Designing a minibinder against a Nitrobacteraceae toxin

The site on this Nitrobacteraceae toxin posed a problem of mixed chemistry. Phenylalanines, prolines and a valine lay among charged side chains and polar loop backbone, so a binder had to cover greasy surface while accommodating groups that are costly to take out of water.

Target sequence, possibly one domain of the toxin: MQSSRLLRPQAREDALEIWQYIAADNETAASALLHRFDRAVQTLATNPFAGRERAELGPGIRSFPVGNYILFYVPAANAVEVVRILHAARDITTEDLG

Starting 80-residue minibinder: MEKFKNFEELEEAVLEIGKKIDPYQEKYEKGEKLSEYKSGLVQLSFEINYKMFIALENEDFEKTTKYYNKLKEVLEKLEQ

The predicted pose of the binder on its target:
Amino acid sequence: MQSSRLLRPQAREDALEIWQYIAADNETAASALLHRFDRAVQTLATNPFAGRERAELGPGIRSFPVGNYILFYVPAANAVEVVRILHAARDITTEDLG
Amino acid sequence: MEKFKNFEELEEAVLEIGKKIDPYQEKYEKGEKLSEYKSGLVQLSFEINYKMFIALENEDFEKTTKYYNKLKEVLEKLEQ
């Protein structure tokens, strides 16, 4: 559960909502996607600047795509803090990131 | 140009080179002054690193290897 420590409450709720949405049709696919999110967060924690800078969304905000979703996060020393997980098709604004 | 035997070997290399580039990227993000030459190298490294990690997440062996080797060249220049 080390990865849950790296997610803000809203990002955790995002992941749950995404899982529930997909699992309605395919639980295996839903679980596989959450596994991809978890792997991506672990990778970003070791390489915090791998994501694209999104300064227009807030100081320190970076983004990294996973499937049809985007992880929004803030780098820290040997860690990342995931702020939101949102569908790539959304028009994303500062208000979405809190 | 490095070549890798399998995806596990490539993934390990990608994570390692990322750790080596991180200090340069962090200094740039904090606004520490760099020469125009090194600043340009760091800016290039952000783009290459982003593409490399996207390719890695998509399990694209060929693209990941390509961007790894490009990033390695940038890192070598930064270390000079």

All structures were computed, as was every judgment of whether an edit strengthened, weakened or preserved binding; nothing was measured. Each variant was made from the working design, meaning the best binder up to that point, and compared with it.

1. Consider G18N. Predicted affinity fell far below that of the starting design. G18, in the binder's first helix, had only grazed target N47, and with asparagine there the binder could not be placed reliably. Room for a side chain may have been scarce, but there were no trustworthy new contacts to confirm that.

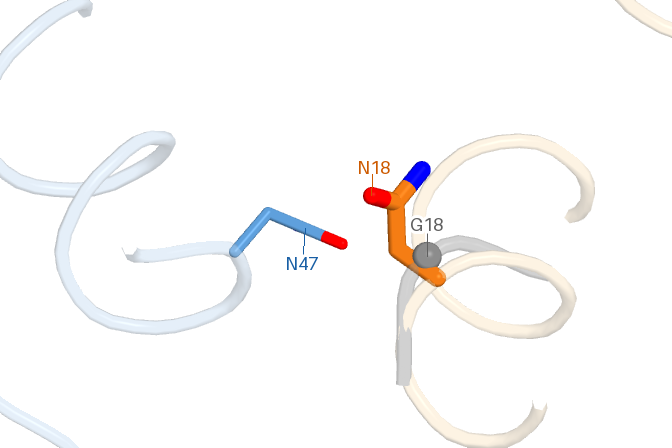
G18N near target N47, with the variant laid onto the earlier design's pose, the old side chain in gray, the new one in orange and the target in blue. Here and below, any dashes link polar atoms that lie close in one sampled model; some don't hold up in repeat predictions, and the text doesn't count them.

2. The binder bearing D22Q was predicted to stick far better than the working design. In the first helix, aspartate had skimmed target T46, N47, P48 and F49, whereas glutamine settled against P48 and F49. A neutral amide probably suited those nonpolar rings better than a carboxylate did. The edit was carried forward.

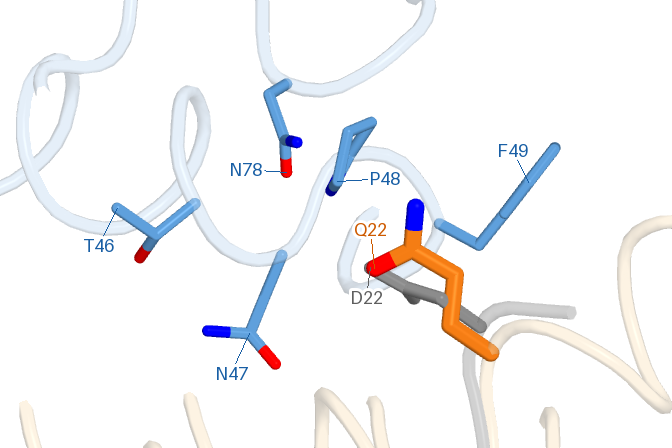
D22Q beside target T46, N47, P48 and F49.

3. Next came E57D. Predicted verdict: a large loss. In the second helix, glutamate had formed a salt bridge with target R36 and rested against F64 and V66. Aspartate kept the bridge and the F64 contact but lost V66, suggesting that reach mattered even with the charge preserved.

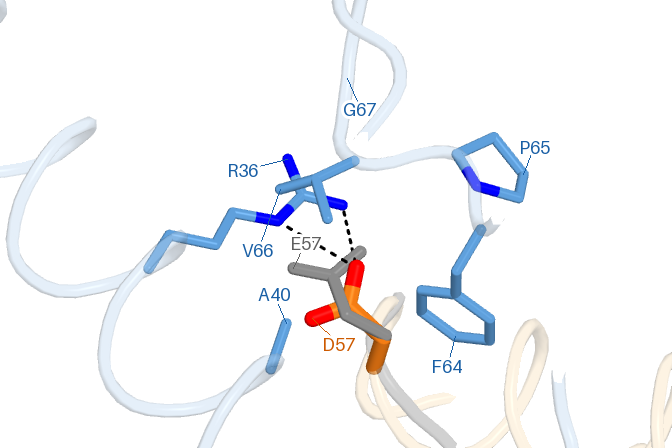
E57D with target R36, F64 and V66.

4. With I54V, computed affinity rose. Both side chains sat in the second helix against target F64 and P65, so the contacts alone did not explain the gain. Valine, one carbon smaller, may have fitted more comfortably. It joined the working design.

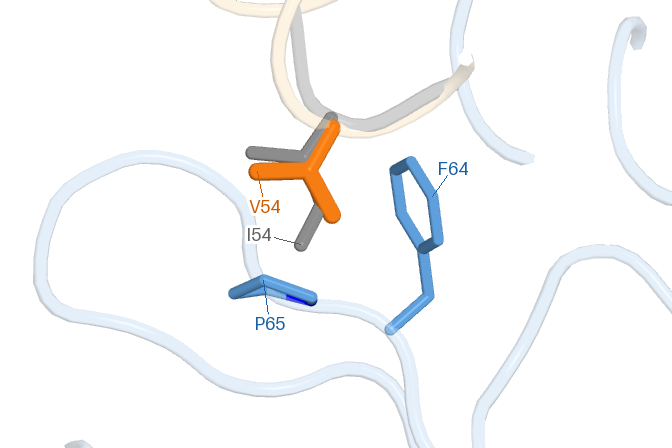
I54V against target F64 and P65.

5. The variant carrying Y24F+Q25H+K38A was expected to bind better. Histidine took over glutamine's contact with target F49 from the first helix, while binder positions 24 and 38 had no lasting target contact before or after. Binder Q22 lost its packing against target P48 and F49, and a backbone hydrogen bond between binder K19 and target N47 disappeared. These contacts did not account for the gain, and no single edit could be credited. All three were kept.

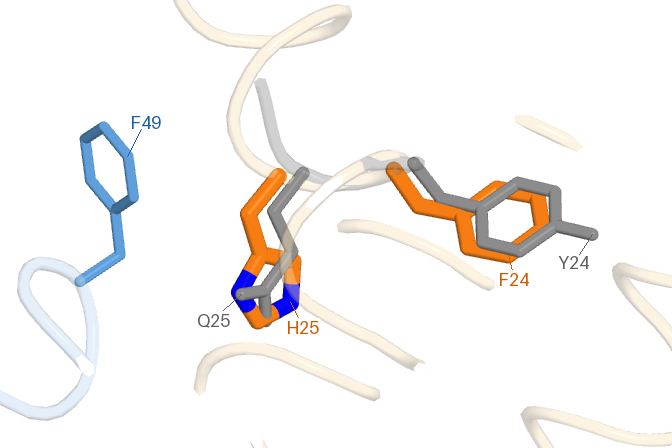
Q25H and Y24F with target F49.

6. E26L+Y50Q+E57I followed. Computed verdict: a large loss. Leucine preserved the first-helix contact with target F49. In the second helix, Y50 had lain across target G51, R52 and P65, but glutamine merely brushed A50 and R52. Isoleucine at 57 met target R39, A40 and F64, giving up the R36 salt bridge and V66. Binder K19 regained its hydrogen bond. The second-helix edits were plausible culprits, though neither was tested alone.

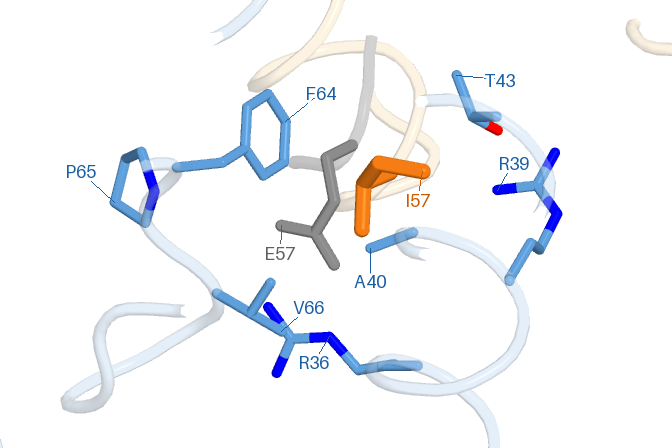
E57I among target R36, R39, A40, F64 and V66.

7. Consider E26I. Modelled affinity was about level with the working design, which stayed as it was. Isoleucine leaned on target F49 as glutamate had, so this contact apparently did not depend on charge or profit from extra hydrophobicity.

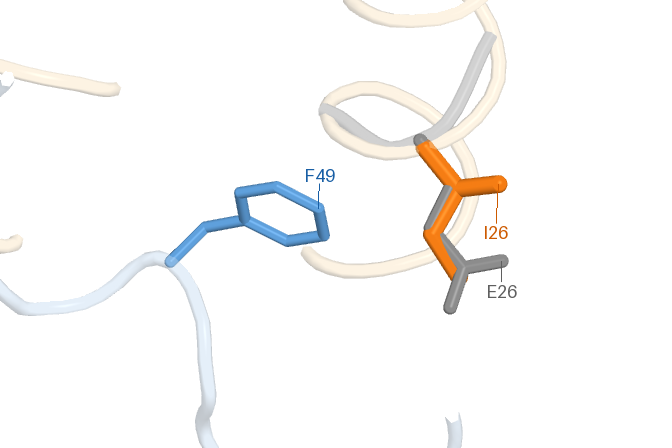
E26I next to target F49.

8. The Q22N binder was predicted to hold on about as well as the working design. Glutamine by now only skimmed target T46, N47, P48 and N78. Asparagine hydrogen-bonded to the T46 backbone, and the bond between binder K19 and target N47 returned. The new bonds may only have repaid the cost of displacing water. Q22 was retained.

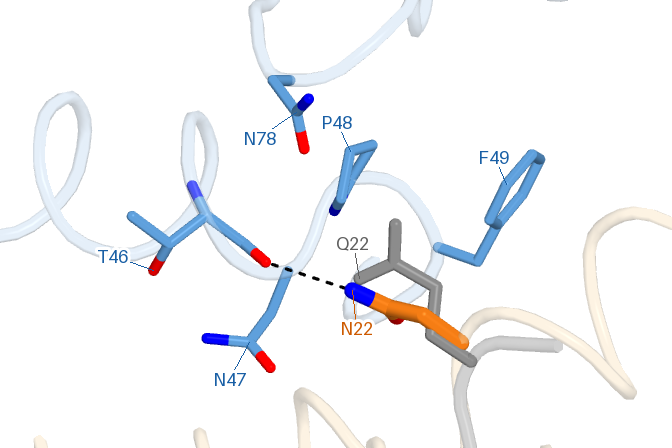
Q22N near target T46, N47, P48 and N78.

9. Next was L15I+H25I+F53W. Predicted verdict: a large loss. In the first helix, position 15 kept a light touch on target N47 but lost T43, and position 25 still met F49. In the second, tryptophan contacted the same target residues as phenylalanine: T43, N47, A50 and F64. Binder Q22 regained packing against target P48. Such similar contacts left the loss unexplained; crowding by tryptophan was one possibility, but the edits were not separated.

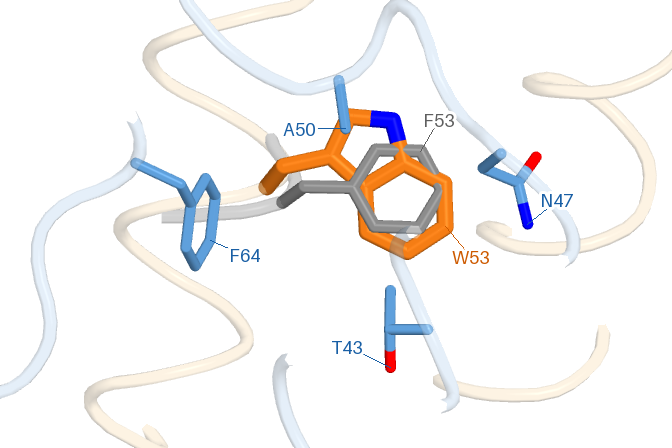
F53W among target T43, N47, A50 and F64.

10. Take Y50S. Relative to the working design, predicted affinity was lowered. Serine hydrogen-bonded to the backbone of target A50 but gave up tyrosine's coverage of G51, R52 and P65. Neither that bond nor renewed packing of binder Q22 against target P48 seemed to make up for the broad ring.

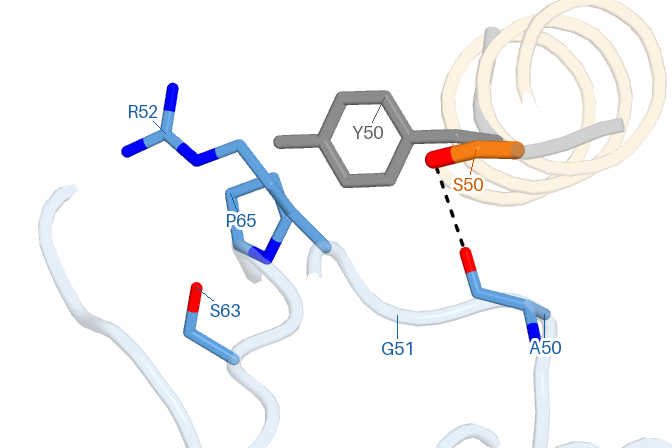
Y50S with target A50, G51, R52 and P65.

11. The binder bearing V54W was modelled to stick worse. Valine had contacted both target F64 and P65, while tryptophan kept only P65, although binder E57 added packing against target R36. The indole was probably too bulky to sit where valine had.

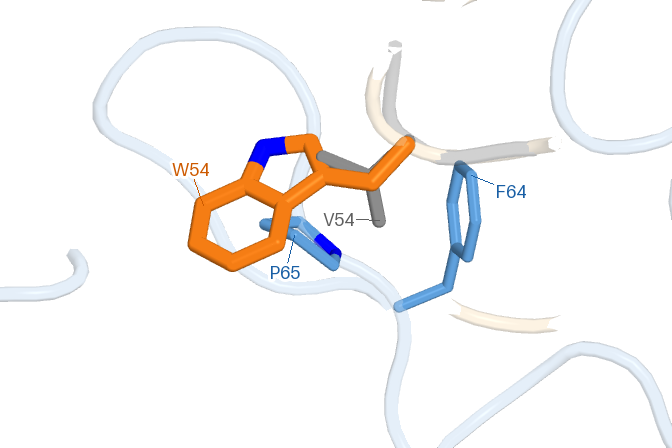
V54W beside target F64 and P65.

12. Then came V54M. Computed verdict: a loss. Methionine also held target P65 and lost F64. Since a flexible chain shed the same contact as a rigid ring, the position appeared to prefer a compact, branched shape.

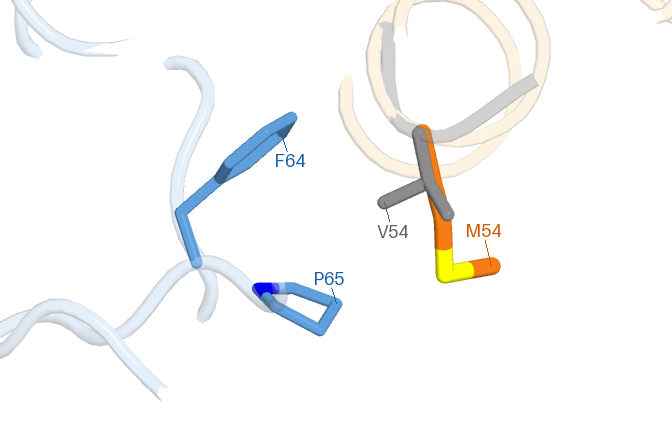
V54M beside target F64 and P65.

13. Consider E57A. Expected affinity dropped. Alanine still touched target F64, but the R36 salt bridge and V66 contact were gone. Aspartate had suffered a larger loss in an earlier working design despite keeping the bridge, so charge alone seemed unlikely to explain glutamate's advantage.

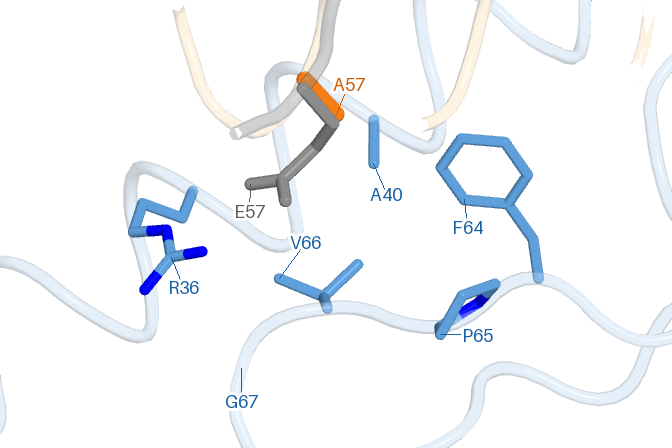
E57A with target R36, F64 and V66.

14. The variant with E47D was predicted to bind about as well as the working design. Neither acid at this second-helix position made a persistent target contact, consistent with the neutral result. The edit was not adopted.

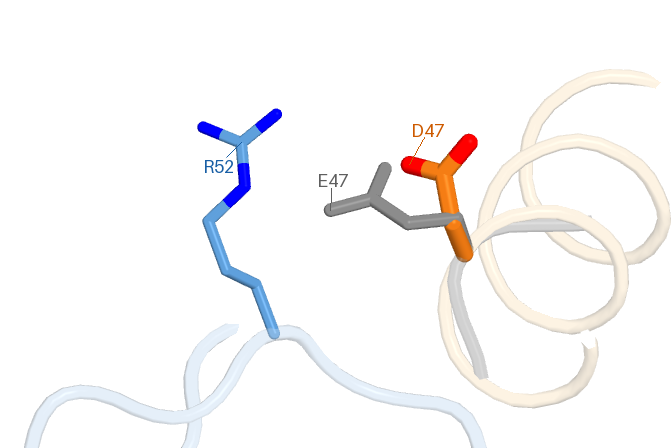
E47D shown with target R52.

15. G18T followed. Predicted verdict: a loss. Threonine pressed against target N47, which glycine had only grazed. Taken with G18N, this suggested that a side chain here crowded the target loop or disturbed the helix's approach to it.

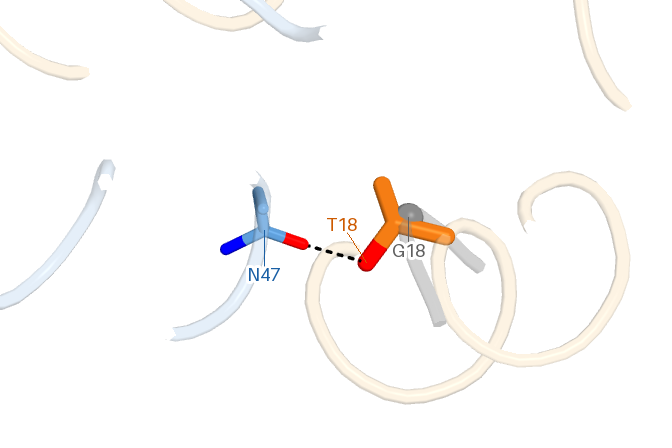
G18T against target N47.

16. With E29F+V54D+E57R, computed affinity fell sharply. Binder E29, in the first helix, had touched target F49 and formed a salt bridge with R62, though close to the like-charged E53. The variant had no reliable placement, so its contacts were unknown. Removing that bridge, putting an acid against target F64 and P65, and facing target R36 with another arginine could each have contributed.

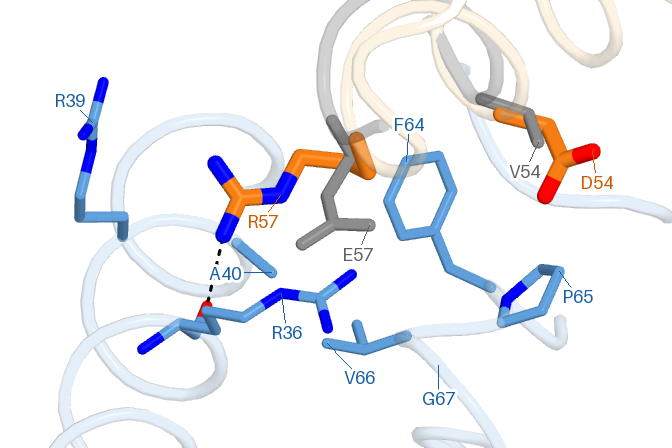
E57R and V54D with target R36, F64, P65 and V66.

17. The binder bearing Y50R was expected to stick worse than the working design. Arginine lay against target A50 and R52, losing tyrosine's G51 and P65 contacts, while binder Q22 gained packing against target P48. Repulsion from target R52 probably added to the cost of removing the ring.

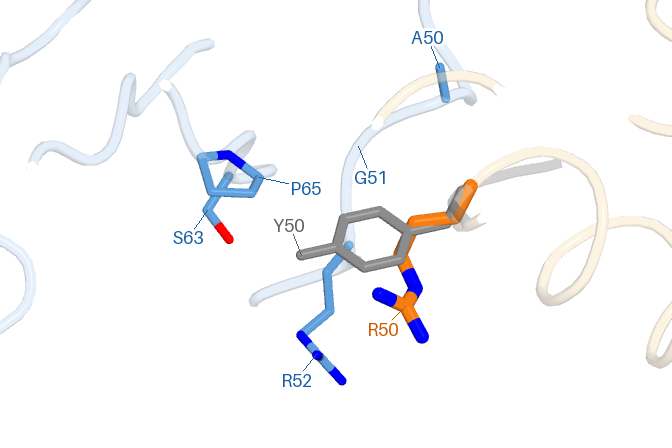
Y50R with target A50, G51, R52 and P65.

The best design overall was variant 5, carrying D22Q+Y24F+Q25H+K38A+I54V. It was predicted to bind far better than the start, with a confidently modelled interface.

Final sequence: MEKFKNFEELEEAVLEIGKKIQPFHEKYEKGEKLSEYASGLVQLSFEINYKMFVALENEDFEKTTKYYNKLKEVLEKLEQ

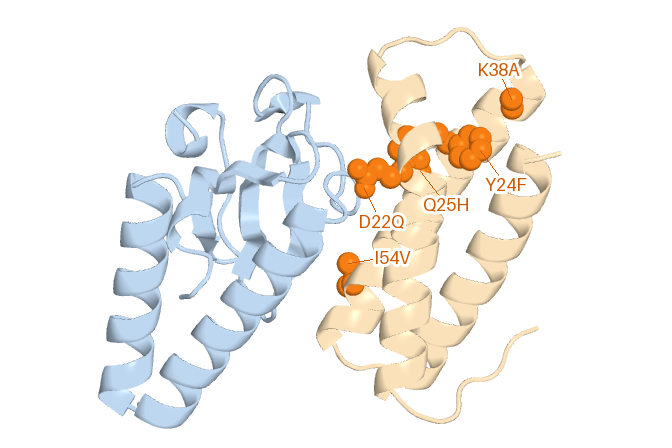
The final complex, with the target in pale blue, the binder in pale orange and side chains that differ from the start as orange spheres.

On the binder's second helix, the predictions favored tyrosine at 50 across target G51, R52 and P65, compact valine at 54 against target F64 and P65, and glutamate at 57, long enough to reach both target R36 and V66. Binder F53 covered target T43, N47, A50 and F64, and binder N58 hydrogen-bonded to target R36, though neither was edited alone.

On the first helix, they favored glycine at 18 and a neutral amide at 22, with glutamine and asparagine about equal. Binder H25, E26 and E29 gathered around target F49, and E29 also paired with target R62. Position 26 tolerated isoleucine.

The predictions argued against adding a side chain at binder position 18, trading the ring at 50 for a small polar or positive group, enlarging 54 or shortening 57. Extra hydrogen bonds to the target's backbone brought no predicted gain in the variants that made them.